Trp30 of the target is the residue that gives this site its character: a broad aromatic side chain in a loop, just after the small residues Gly27, Gly28 and Ala29. On one side lies a helix offering Leu86, Glu87, Leu90 and Arg94; on the other, strands carrying Val5, Ser7, Arg76 and Arg78. The target is a DUF167 domain-containing protein from Hyphomicrobiales, and the binder is a nanobody. All structures and binding effects described here were computed by a prediction model; none was measured at the bench. Residues are numbered sequentially along each chain shown, not by an antibody scheme.

Target sequence: MAGLVLSVRLTPKAAQDRLDCASLEEGGAWRLKARVRAVPEDGKANAALVRLIAEELGVPKSAVGLDAGSRSREKRVRIETTPDRLEHALERLRRLSSAEEREPMRRR

Starting binder, the first running best: EVQLVESGGGVVQPGGSLRLSCVASRIIFKFYAFAWYRQTPGNQRDWLATINPFEETKYADSVKGRFTVSRDNAKNTVYLQMNSLRPEDTALYYCRDYNDEYWGQGTLVTVSS

The predicted pose of the binder on its target:
């Protein structure tokens, strides 16, 4: 098992669920910006954040954790899984870092 | 747990150069990000530079243009190239792993004529 750690600024009650790369920050390796529709109360925004990261990086939800005691909108997100899945997650992060335009939301 | 060992510190004249090394062990190095900090007595540690697994870098304004952070994944090593050194750069220099937040023991740099 191996791990990645991401710094994420969470905005709850947003118009859409969306993960974007922000600039590299002082002392941090990545800074991500996450918007979730979920409200901040009762852990709902945190749960939505975990789901969003898992989906966008192609890792199981069980591999994604938040550091204990975090109550702020600045989250340290820990992803612990197999090296193969972490390599895939890194590739997805690279695409976010390139500031590639995302397609509009599509109906399924 | 990660182990971090800094080396390469020493005494150098103003305007000189020095390359610091930080060897990391007990991790899968390529998934880790690292930062360099420095500290003078009685002060908190100041962030200097960060490097991530993609070799993207960020620098504090005080060292931008003079210091370069790099990594060699084959040697499990992070480097800090310090050029145009000034007496104000005299400090104990630390590397830190971003992921697990461990520190090395530090390596001393003294800039003096």
């Amino acid at each position: 098992m191996a791990g990645l750690v991401l710094s994420v600024r969470l905005t709850p009650k947003a118009a859409q669920d969306r993960l974007d790369c922000a600039s590299l920050e002082e002392g941090g390796a990545w800074r991500l910006k996450a918007r979730v529709r979920a409200v901040p109360e009762d852990g709902k925004a945190n749960a939505a954040l975990v789901r969003l990261i898992a989906e966008e990086l192609g890792v199981p939800k069980s591999a994604v954790g938040l550091d204990a005691g975090s109550r702020s909108r600045e989250k340290r997100v820990r992803i612990e899984t197999t090296p193969d899945r972490l390599e895939h997650a890194l590739e997805r992060l690279r695409r976010l870092s390139s500031a590639e335009e995302r397609e509009p939301m599509r109906r399924r | 747990e990660v182990q971090l060992v800094e080396s390469g510190g020493g005494v150098v004249q103003p305007g000189g150069s020095l390359r610091l090394s930080c060897v990391a062990s007990r991790i899968i190095f390529k998934f880790y990000a690292f930062a360099w900090y420095r500290q003078t007595p009685g002060n908190q540690r100041d962030w200097l530079a960060t490097i991530n697994p993609f070799e993207e870098t960020k620098y504090a304004d005080s060292v931008k243009g003079r210091f370069t952070v790099s990594r060699d994944n084959a040697k499990n090593t992070v480097y800090l190239q310090m050029n145009s050194l000034r007496p104000e750069d005299t400090a104990l220099y630390y590397c830190r792993d971003y992921n697990d937040e461990y520190w090395g023991q530090g390596t001393l740099v003294t800039v003096s004529s």

The first candidate was T50I/E56P, two changes in CDR2. Thr50 made only light contact with the target's Gly27, Gly28 and Ala29, and Glu56 was similarly marginal beside Leu24 and Ser97. Against the target, the T50I/E56P variant was predicted to perform far worse than the running best, which stayed as it was. The model gave no dependable placement, so there were no new contacts to read. Proline may have disturbed the loop's backbone, but the two changes cannot be separated.

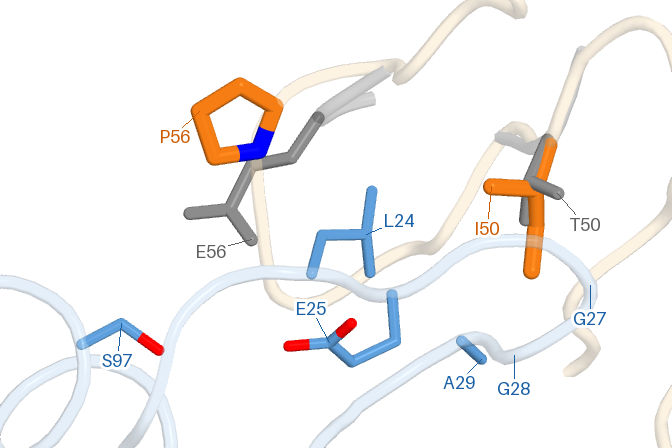
T50I/E56P laid onto the earlier design's pose, with the old side chains gray, the new ones orange and target residues including Leu24, Ala29 and Ser97 blue. Throughout, dashed lines are the polar contacts of just the one model drawn; the text follows the consensus of the predictions, so the two can differ.

Next came N99S in CDR3. The Asn99 side chain hydrogen-bonded to the backbone of the target's Gly3 and rested on Val5, while its own backbone hydrogen-bonded to Arg76 and Arg78. The predicted outcome for N99S, with the running best as the point of comparison, was a loss, and Asn99 was kept. Ser99 still met Val5 and bonded through its backbone to Arg78, but the bonds to Gly3 and Arg76 were gone. The shorter serine side chain probably could not replace asparagine's reach.

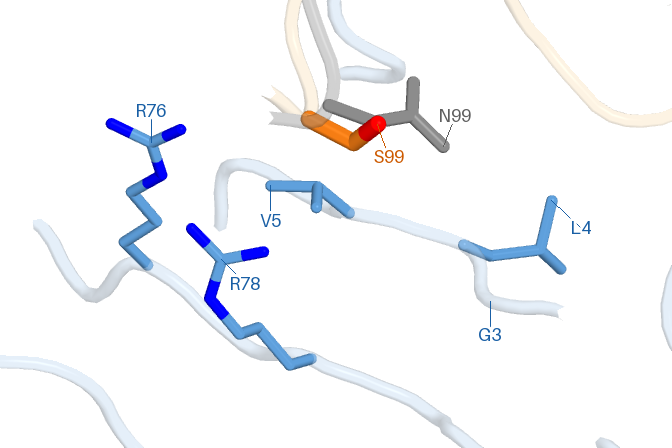
N99S beside the target's Gly3, Val5, Arg76 and Arg78.

The third candidate was F31L in CDR1. Phe31 lay against the target's Ala2, Leu4, Pro83, Leu86, Glu87 and Leu90. Adding F31L to the binder was expected to make binding weaker, so the change was not carried forward. Leu31 still reached Pro83, Leu86, Glu87 and Leu90 but lost Ala2 and Leu4. Leucine is greasy too, so the likely shortfall was the size of the aromatic ring.

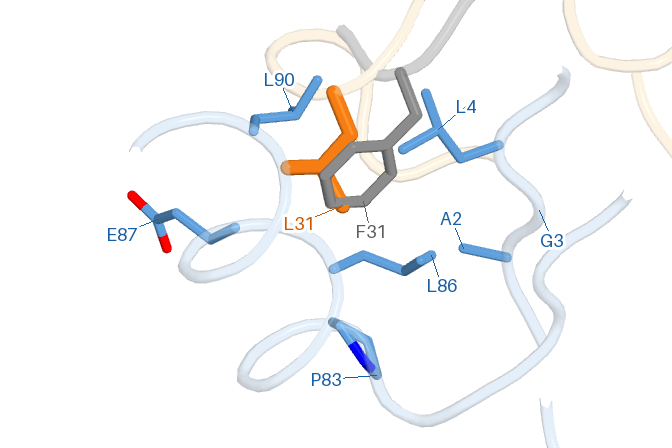
F31L beside the target's Ala2, Leu4, Pro83, Leu86 and Leu90.

N99D returned to the Asn99 position, with the same Gly3, Val5, Arg76 and Arg78 contacts at stake. What N99D produced, where the target is concerned, was much weaker predicted binding. The running best was unchanged. Asp99 kept only its contact with Val5, and the hydrogen bonds to the target disappeared. A negative charge near two arginines might sound attractive, yet no new salt bridge appeared; aspartate presumably could not stand in for the neutral amide.

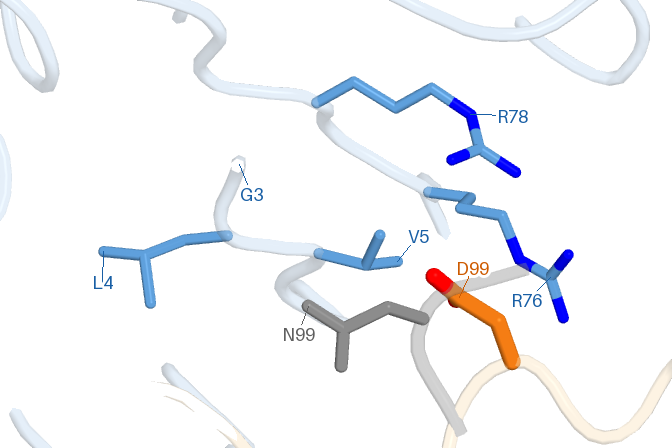
N99D beside the target's Gly3, Val5, Arg76 and Arg78.

F31L/T50F combined the earlier leucine with a bulky aromatic in CDR2. Phe31 had its broad contact with the target's Ala2, Leu4 and helix, while Thr50 only grazed Gly27, Gly28 and Ala29. Against the target, the F31L/T50F variant was predicted to perform far worse than the running best, and neither change was retained. No reliable pose emerged. F31L alone had cost less, so phenylalanine at 50 may have added to the harm, perhaps through bulk.

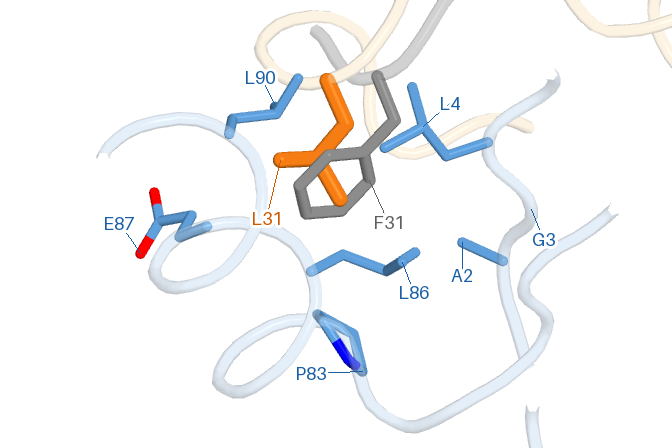
F31L, from the F31L/T50F candidate, beside the target's Ala2, Leu4, Pro83, Leu86 and Leu90.

Y98L changed the centre of CDR3. Tyr98 touched the target's Val5, Gly27, Gly28 and Ala29, and its backbone hydrogen-bonded to Arg76. The computed outcome for Y98L, with the running best as the point of comparison, was a wash, so Tyr98 remained. Leu98 kept the two glycines and the backbone bond but no longer touched Val5 or Ala29. Its nonpolar character may have offset the smaller contact area.

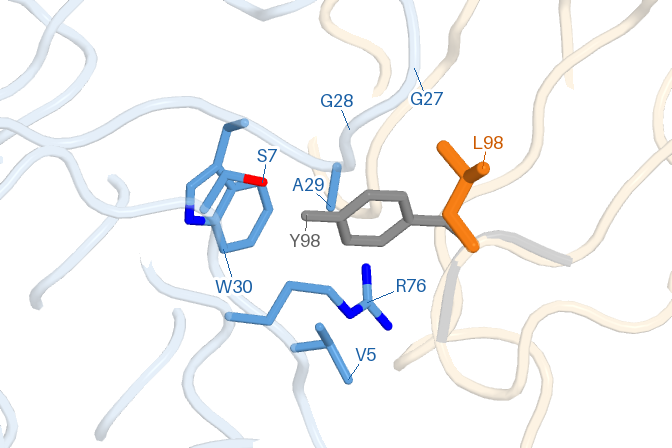
Y98L beside the target's Val5, Gly27, Gly28, Ala29 and Arg76.

A33M/D100Y paired a larger CDR1 side chain with the removal of a charge in CDR3. Ala33 touched the target's Ala29, and Asp100 formed a salt bridge with Arg78. Adding A33M/D100Y to the binder was expected to make binding weaker, and the running best stood. Met33 moved onto Trp30, while Tyr100 made only slight contact around Arg78. Losing the salt bridge is a plausible cause, though the methionine may share the blame.

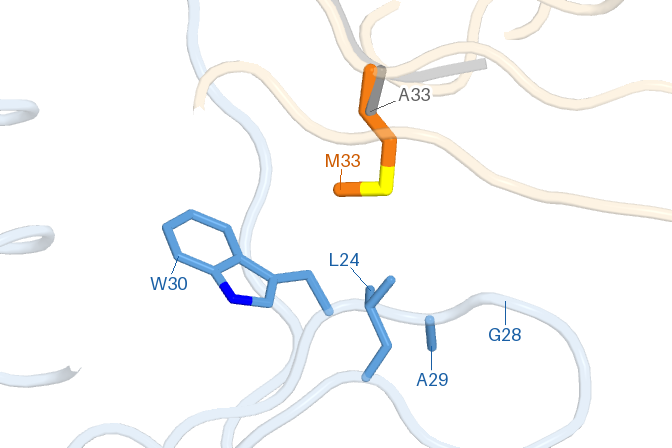
A33M, from the A33M/D100Y candidate, beside the target's Leu24, Gly28, Ala29 and Trp30.

F31Q put a polar amide where Phe31 met the target's Ala2, Leu4, Pro83, Leu86, Glu87 and Leu90. What F31Q produced, where the target is concerned, was much weaker predicted binding, and Phe31 stayed. The model did not settle on a trustworthy pose. A polar side chain probably suits this largely greasy patch poorly.

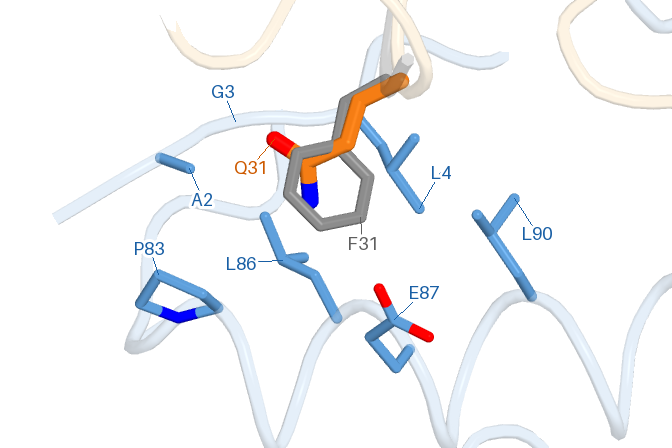
F31Q laid onto the earlier design's pose, beside the target's Ala2, Leu4, Pro83, Leu86 and Leu90.

N99E tested a longer acidic side chain at the position bonded to the target's Gly3, Arg76 and Arg78 and resting on Val5. Against the target, the N99E variant was predicted to perform far worse than the running best, which was left unaltered. Its placement was too uncertain to show what replaced the old contacts. As with aspartate, the negative charge was probably a poor substitute for asparagine's neutral amide.

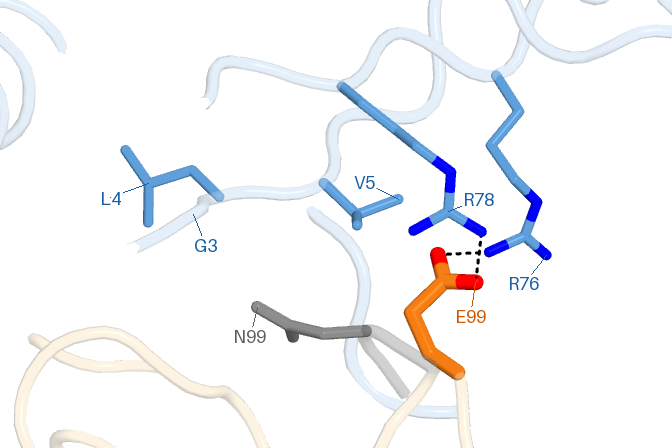
N99E beside the target's Gly3, Val5, Arg76 and Arg78.

F54I exchanged an aromatic ring in CDR2 for a smaller, branched side chain. Phe54 had rested on the target's Trp30, Leu90, Leu93 and Arg94. The predicted outcome for F54I, with the running best as the point of comparison, was a gain, and Ile54 was carried forward. It kept Trp30, Leu90 and Arg94 but gave up Leu93, while the binder's Tyr98 gained a hydrogen bond to Ser7. A more compact greasy side chain may fit better here, although the contacts alone do not prove it.

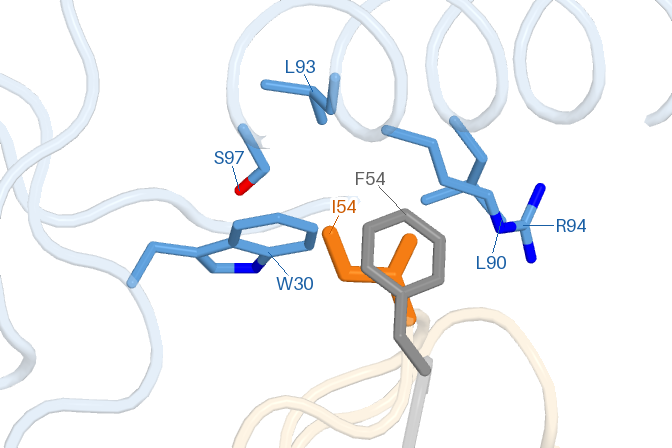
F54I beside the target's Trp30, Leu90, Leu93 and Arg94.

I54P/Y98I altered that new isoleucine together with Tyr98. Ile54 touched the target's Trp30, Leu90 and Arg94; Tyr98 met Val5, Gly28 and Ala29, with hydrogen bonds to Ser7 and, through its backbone, Arg76. Adding I54P/Y98I to the binder was expected to make binding much weaker, so both residues were kept. No firm pose was available. Proline's rigidity and the loss of tyrosine's polar group are both possible causes, and this candidate cannot separate them.

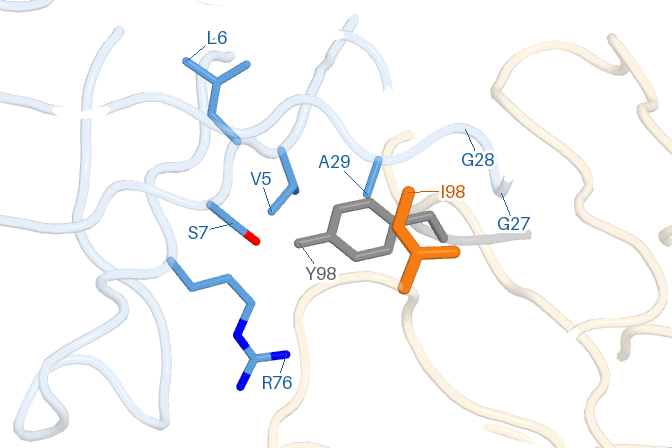
Y98I, from the I54P/Y98I candidate, beside the target's Val5, Ser7, Gly28, Ala29 and Arg76.

N52L/E56I made two polar CDR2 positions greasy. The Asn52 side chain hydrogen-bonded to the backbone of the target's Ala29 and touched Trp30; Glu56 hydrogen-bonded to Ser97. What N52L/E56I produced, where the target is concerned, was weaker predicted binding, and neither change was adopted. Leu52 touched Leu24 and Trp30, while Ile56 had little contact. Both hydrogen bonds were lost, which probably outweighed the added greasy surface.

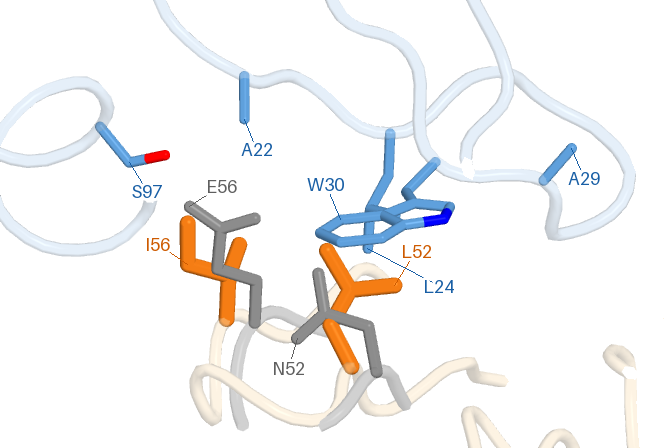
N52L/E56I beside the target's Leu24, Ala29, Trp30 and Ser97.

I28L/T50F joined a subtle CDR1 change to a large CDR2 one. Ile28 lightly touched the target's Met1, Ala2 and Pro83, and Thr50 lay against Ala29. Against the target, the I28L/T50F variant was predicted to perform far worse than the running best, so Ile28 and Thr50 remained. The pose was unreliable. Phenylalanine's bulk beside small target residues is the likelier problem, but the leucine was not tested alone.

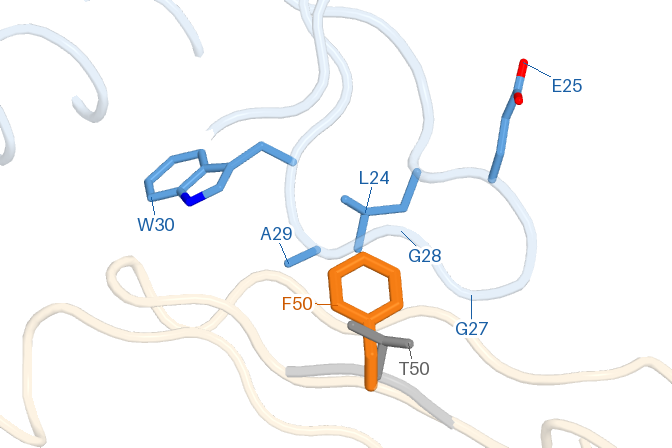
T50F, from the I28L/T50F candidate, laid onto the earlier design's pose beside the target's Gly27, Gly28, Ala29 and Trp30.

P53V replaced a CDR2 proline that touched the target's Trp30 and Leu90. The computed outcome for P53V, with the running best as the point of comparison, was a heavy loss, and Pro53 stayed. No dependable pose came back. Both side chains are nonpolar, so greasiness does not explain the result; proline's rigid ring may help hold the loop in shape.

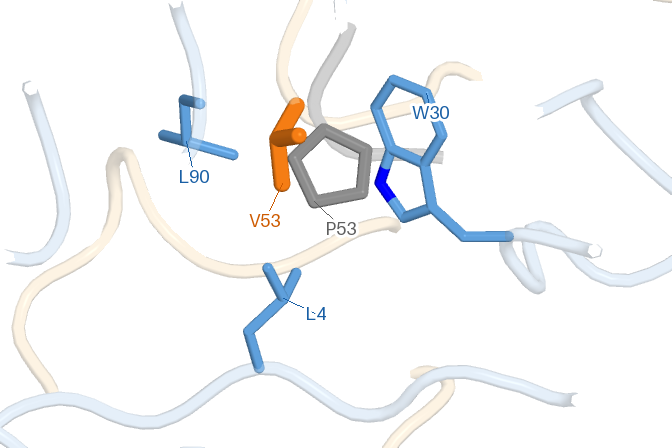
P53V beside the target's Leu4, Trp30 and Leu90.

E55D/E56K changed neighbouring acids in CDR2. Glu55 had no steady target contact, while Glu56 hydrogen-bonded to the target's Ser97. Adding E55D/E56K to the binder was expected to make binding tighter, and both changes entered the running best. Asp55 still had no steady contact. Lys56 kept the bond to Ser97, touched Leu24 and formed a salt bridge with Glu101. The contacts point to this opposite-charge pairing, though aspartate's share was not isolated.

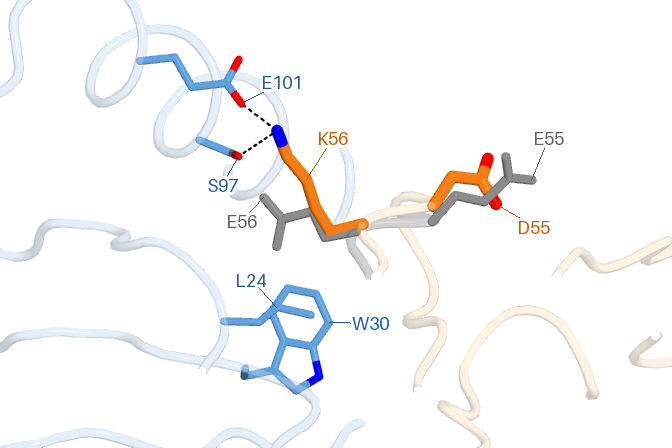
E55D/E56K beside the target's Leu24, Trp30, Ser97 and Glu101.

F31N/N52R altered two loops at once. Phe31 lay against the target's Ala2, Pro83, Leu86, Glu87 and Leu90; Asn52 bonded to the backbone of Ala29 and touched Trp30. What F31N/N52R produced, where the target is concerned, was much weaker predicted binding, and both old residues were retained. No confident arrangement was found. Placing polar asparagine against the greasy patch is a likely fault, with arginine's contribution unknown.

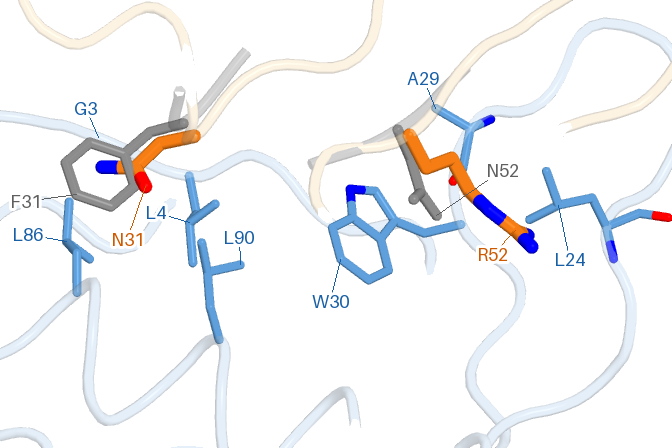
F31N/N52R laid onto the earlier design's pose, beside the target's Ala29, Trp30, Leu86 and Leu90.

I54E/D100W placed an acid near the target's Trp30 and Arg94, which Ile54 touched, and removed the acid that paired with Arg78. Against the target, the I54E/D100W variant was predicted to perform far worse than the running best, which was unchanged. The model offered no secure pose. Losing the Asp100 salt bridge probably hurt, but the effect of glutamate at 54 cannot be told apart.

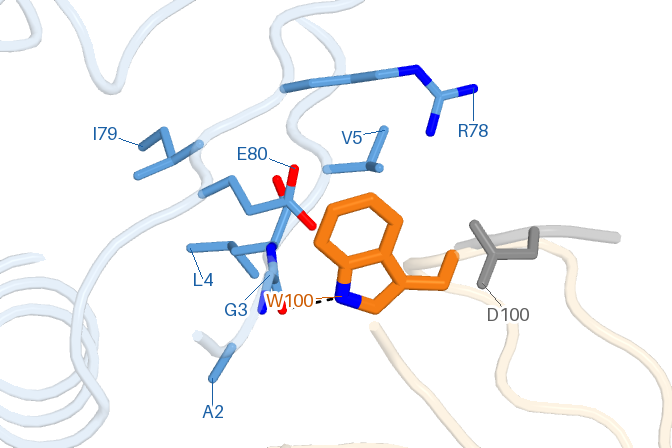
D100W, from the I54E/D100W candidate, beside the target's Gly3, Val5, Arg78 and Glu80.

Y98W enlarged the aromatic side chain in CDR3. Tyr98 touched the target's Val5 and Ala29 and hydrogen-bonded through its backbone to Arg76. The predicted outcome for Y98W, with the running best as the point of comparison, was a gain, and Trp98 was carried forward. It touched Val5, Ser7, Ala29, Trp30 and Arg76, its side chain hydrogen-bonded to the backbone of Gly27, and the backbone bond to Arg76 remained. The larger aromatic surface probably accounts for much of this.

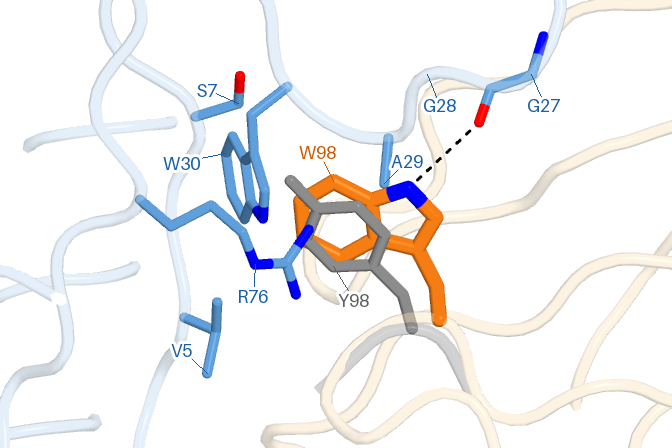
Y98W beside the target's Val5, Ser7, Gly27, Ala29, Trp30 and Arg76.

The overall best therefore carried F54I/E55D/E56K/Y98W relative to the start, and its predicted binding was far better than the starting design's.

Final binder: EVQLVESGGGVVQPGGSLRLSCVASRIIFKFYAFAWYRQTPGNQRDWLATINPIDKTKYADSVKGRFTVSRDNAKNTVYLQMNSLRPEDTALYYCRDWNDEYWGQGTLVTVSS

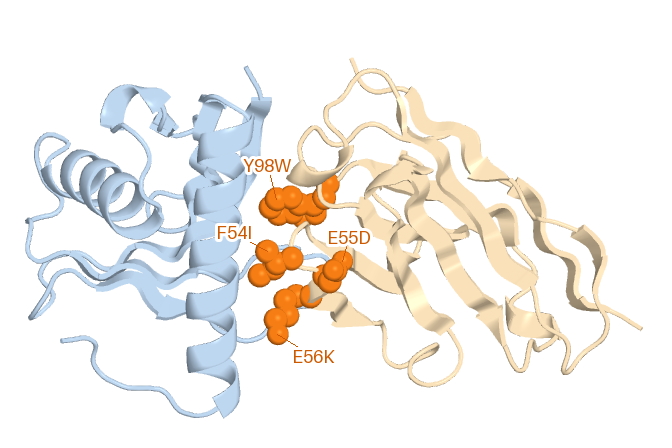
The whole final complex, with the target pale blue, the binder pale orange and the side chains that differ from the start shown as orange spheres.

Taken together, the predictions favor a binder that covers Trp30 and the neighbouring helix with greasy side chains, then secures the edges with matched charges. Position 31 wants phenylalanine against Ala2, Pro83, Leu86 and Leu90: leucine was worse, glutamine far worse, and asparagine also failed in a pair. Position 54 favors isoleucine over phenylalanine; proline and glutamate fared badly there, though only in pairs. Proline is preferred at 53. At 98, tryptophan was favored, while leucine roughly matched tyrosine.

Polar positions need more exact choices. Asparagine at 99 outperformed serine, aspartate and glutamate, so nearby arginines are not a reason to put an acid there. Asparagine at 52 is worth keeping for its bond to Ala29, and threonine at 50 beside the small loop residues, although replacements at both were tried only in combination. Lysine at 56 suits Glu101, and aspartate at 100 suits Arg78, with the same caution about paired changes. Lys30, which forms a salt bridge with the target's Glu87, was never varied. The main things to avoid are polar side chains on the greasy helix patch, bulk at 50, and the loss of well-matched charges or hydrogen bonds for the sake of extra greasy surface.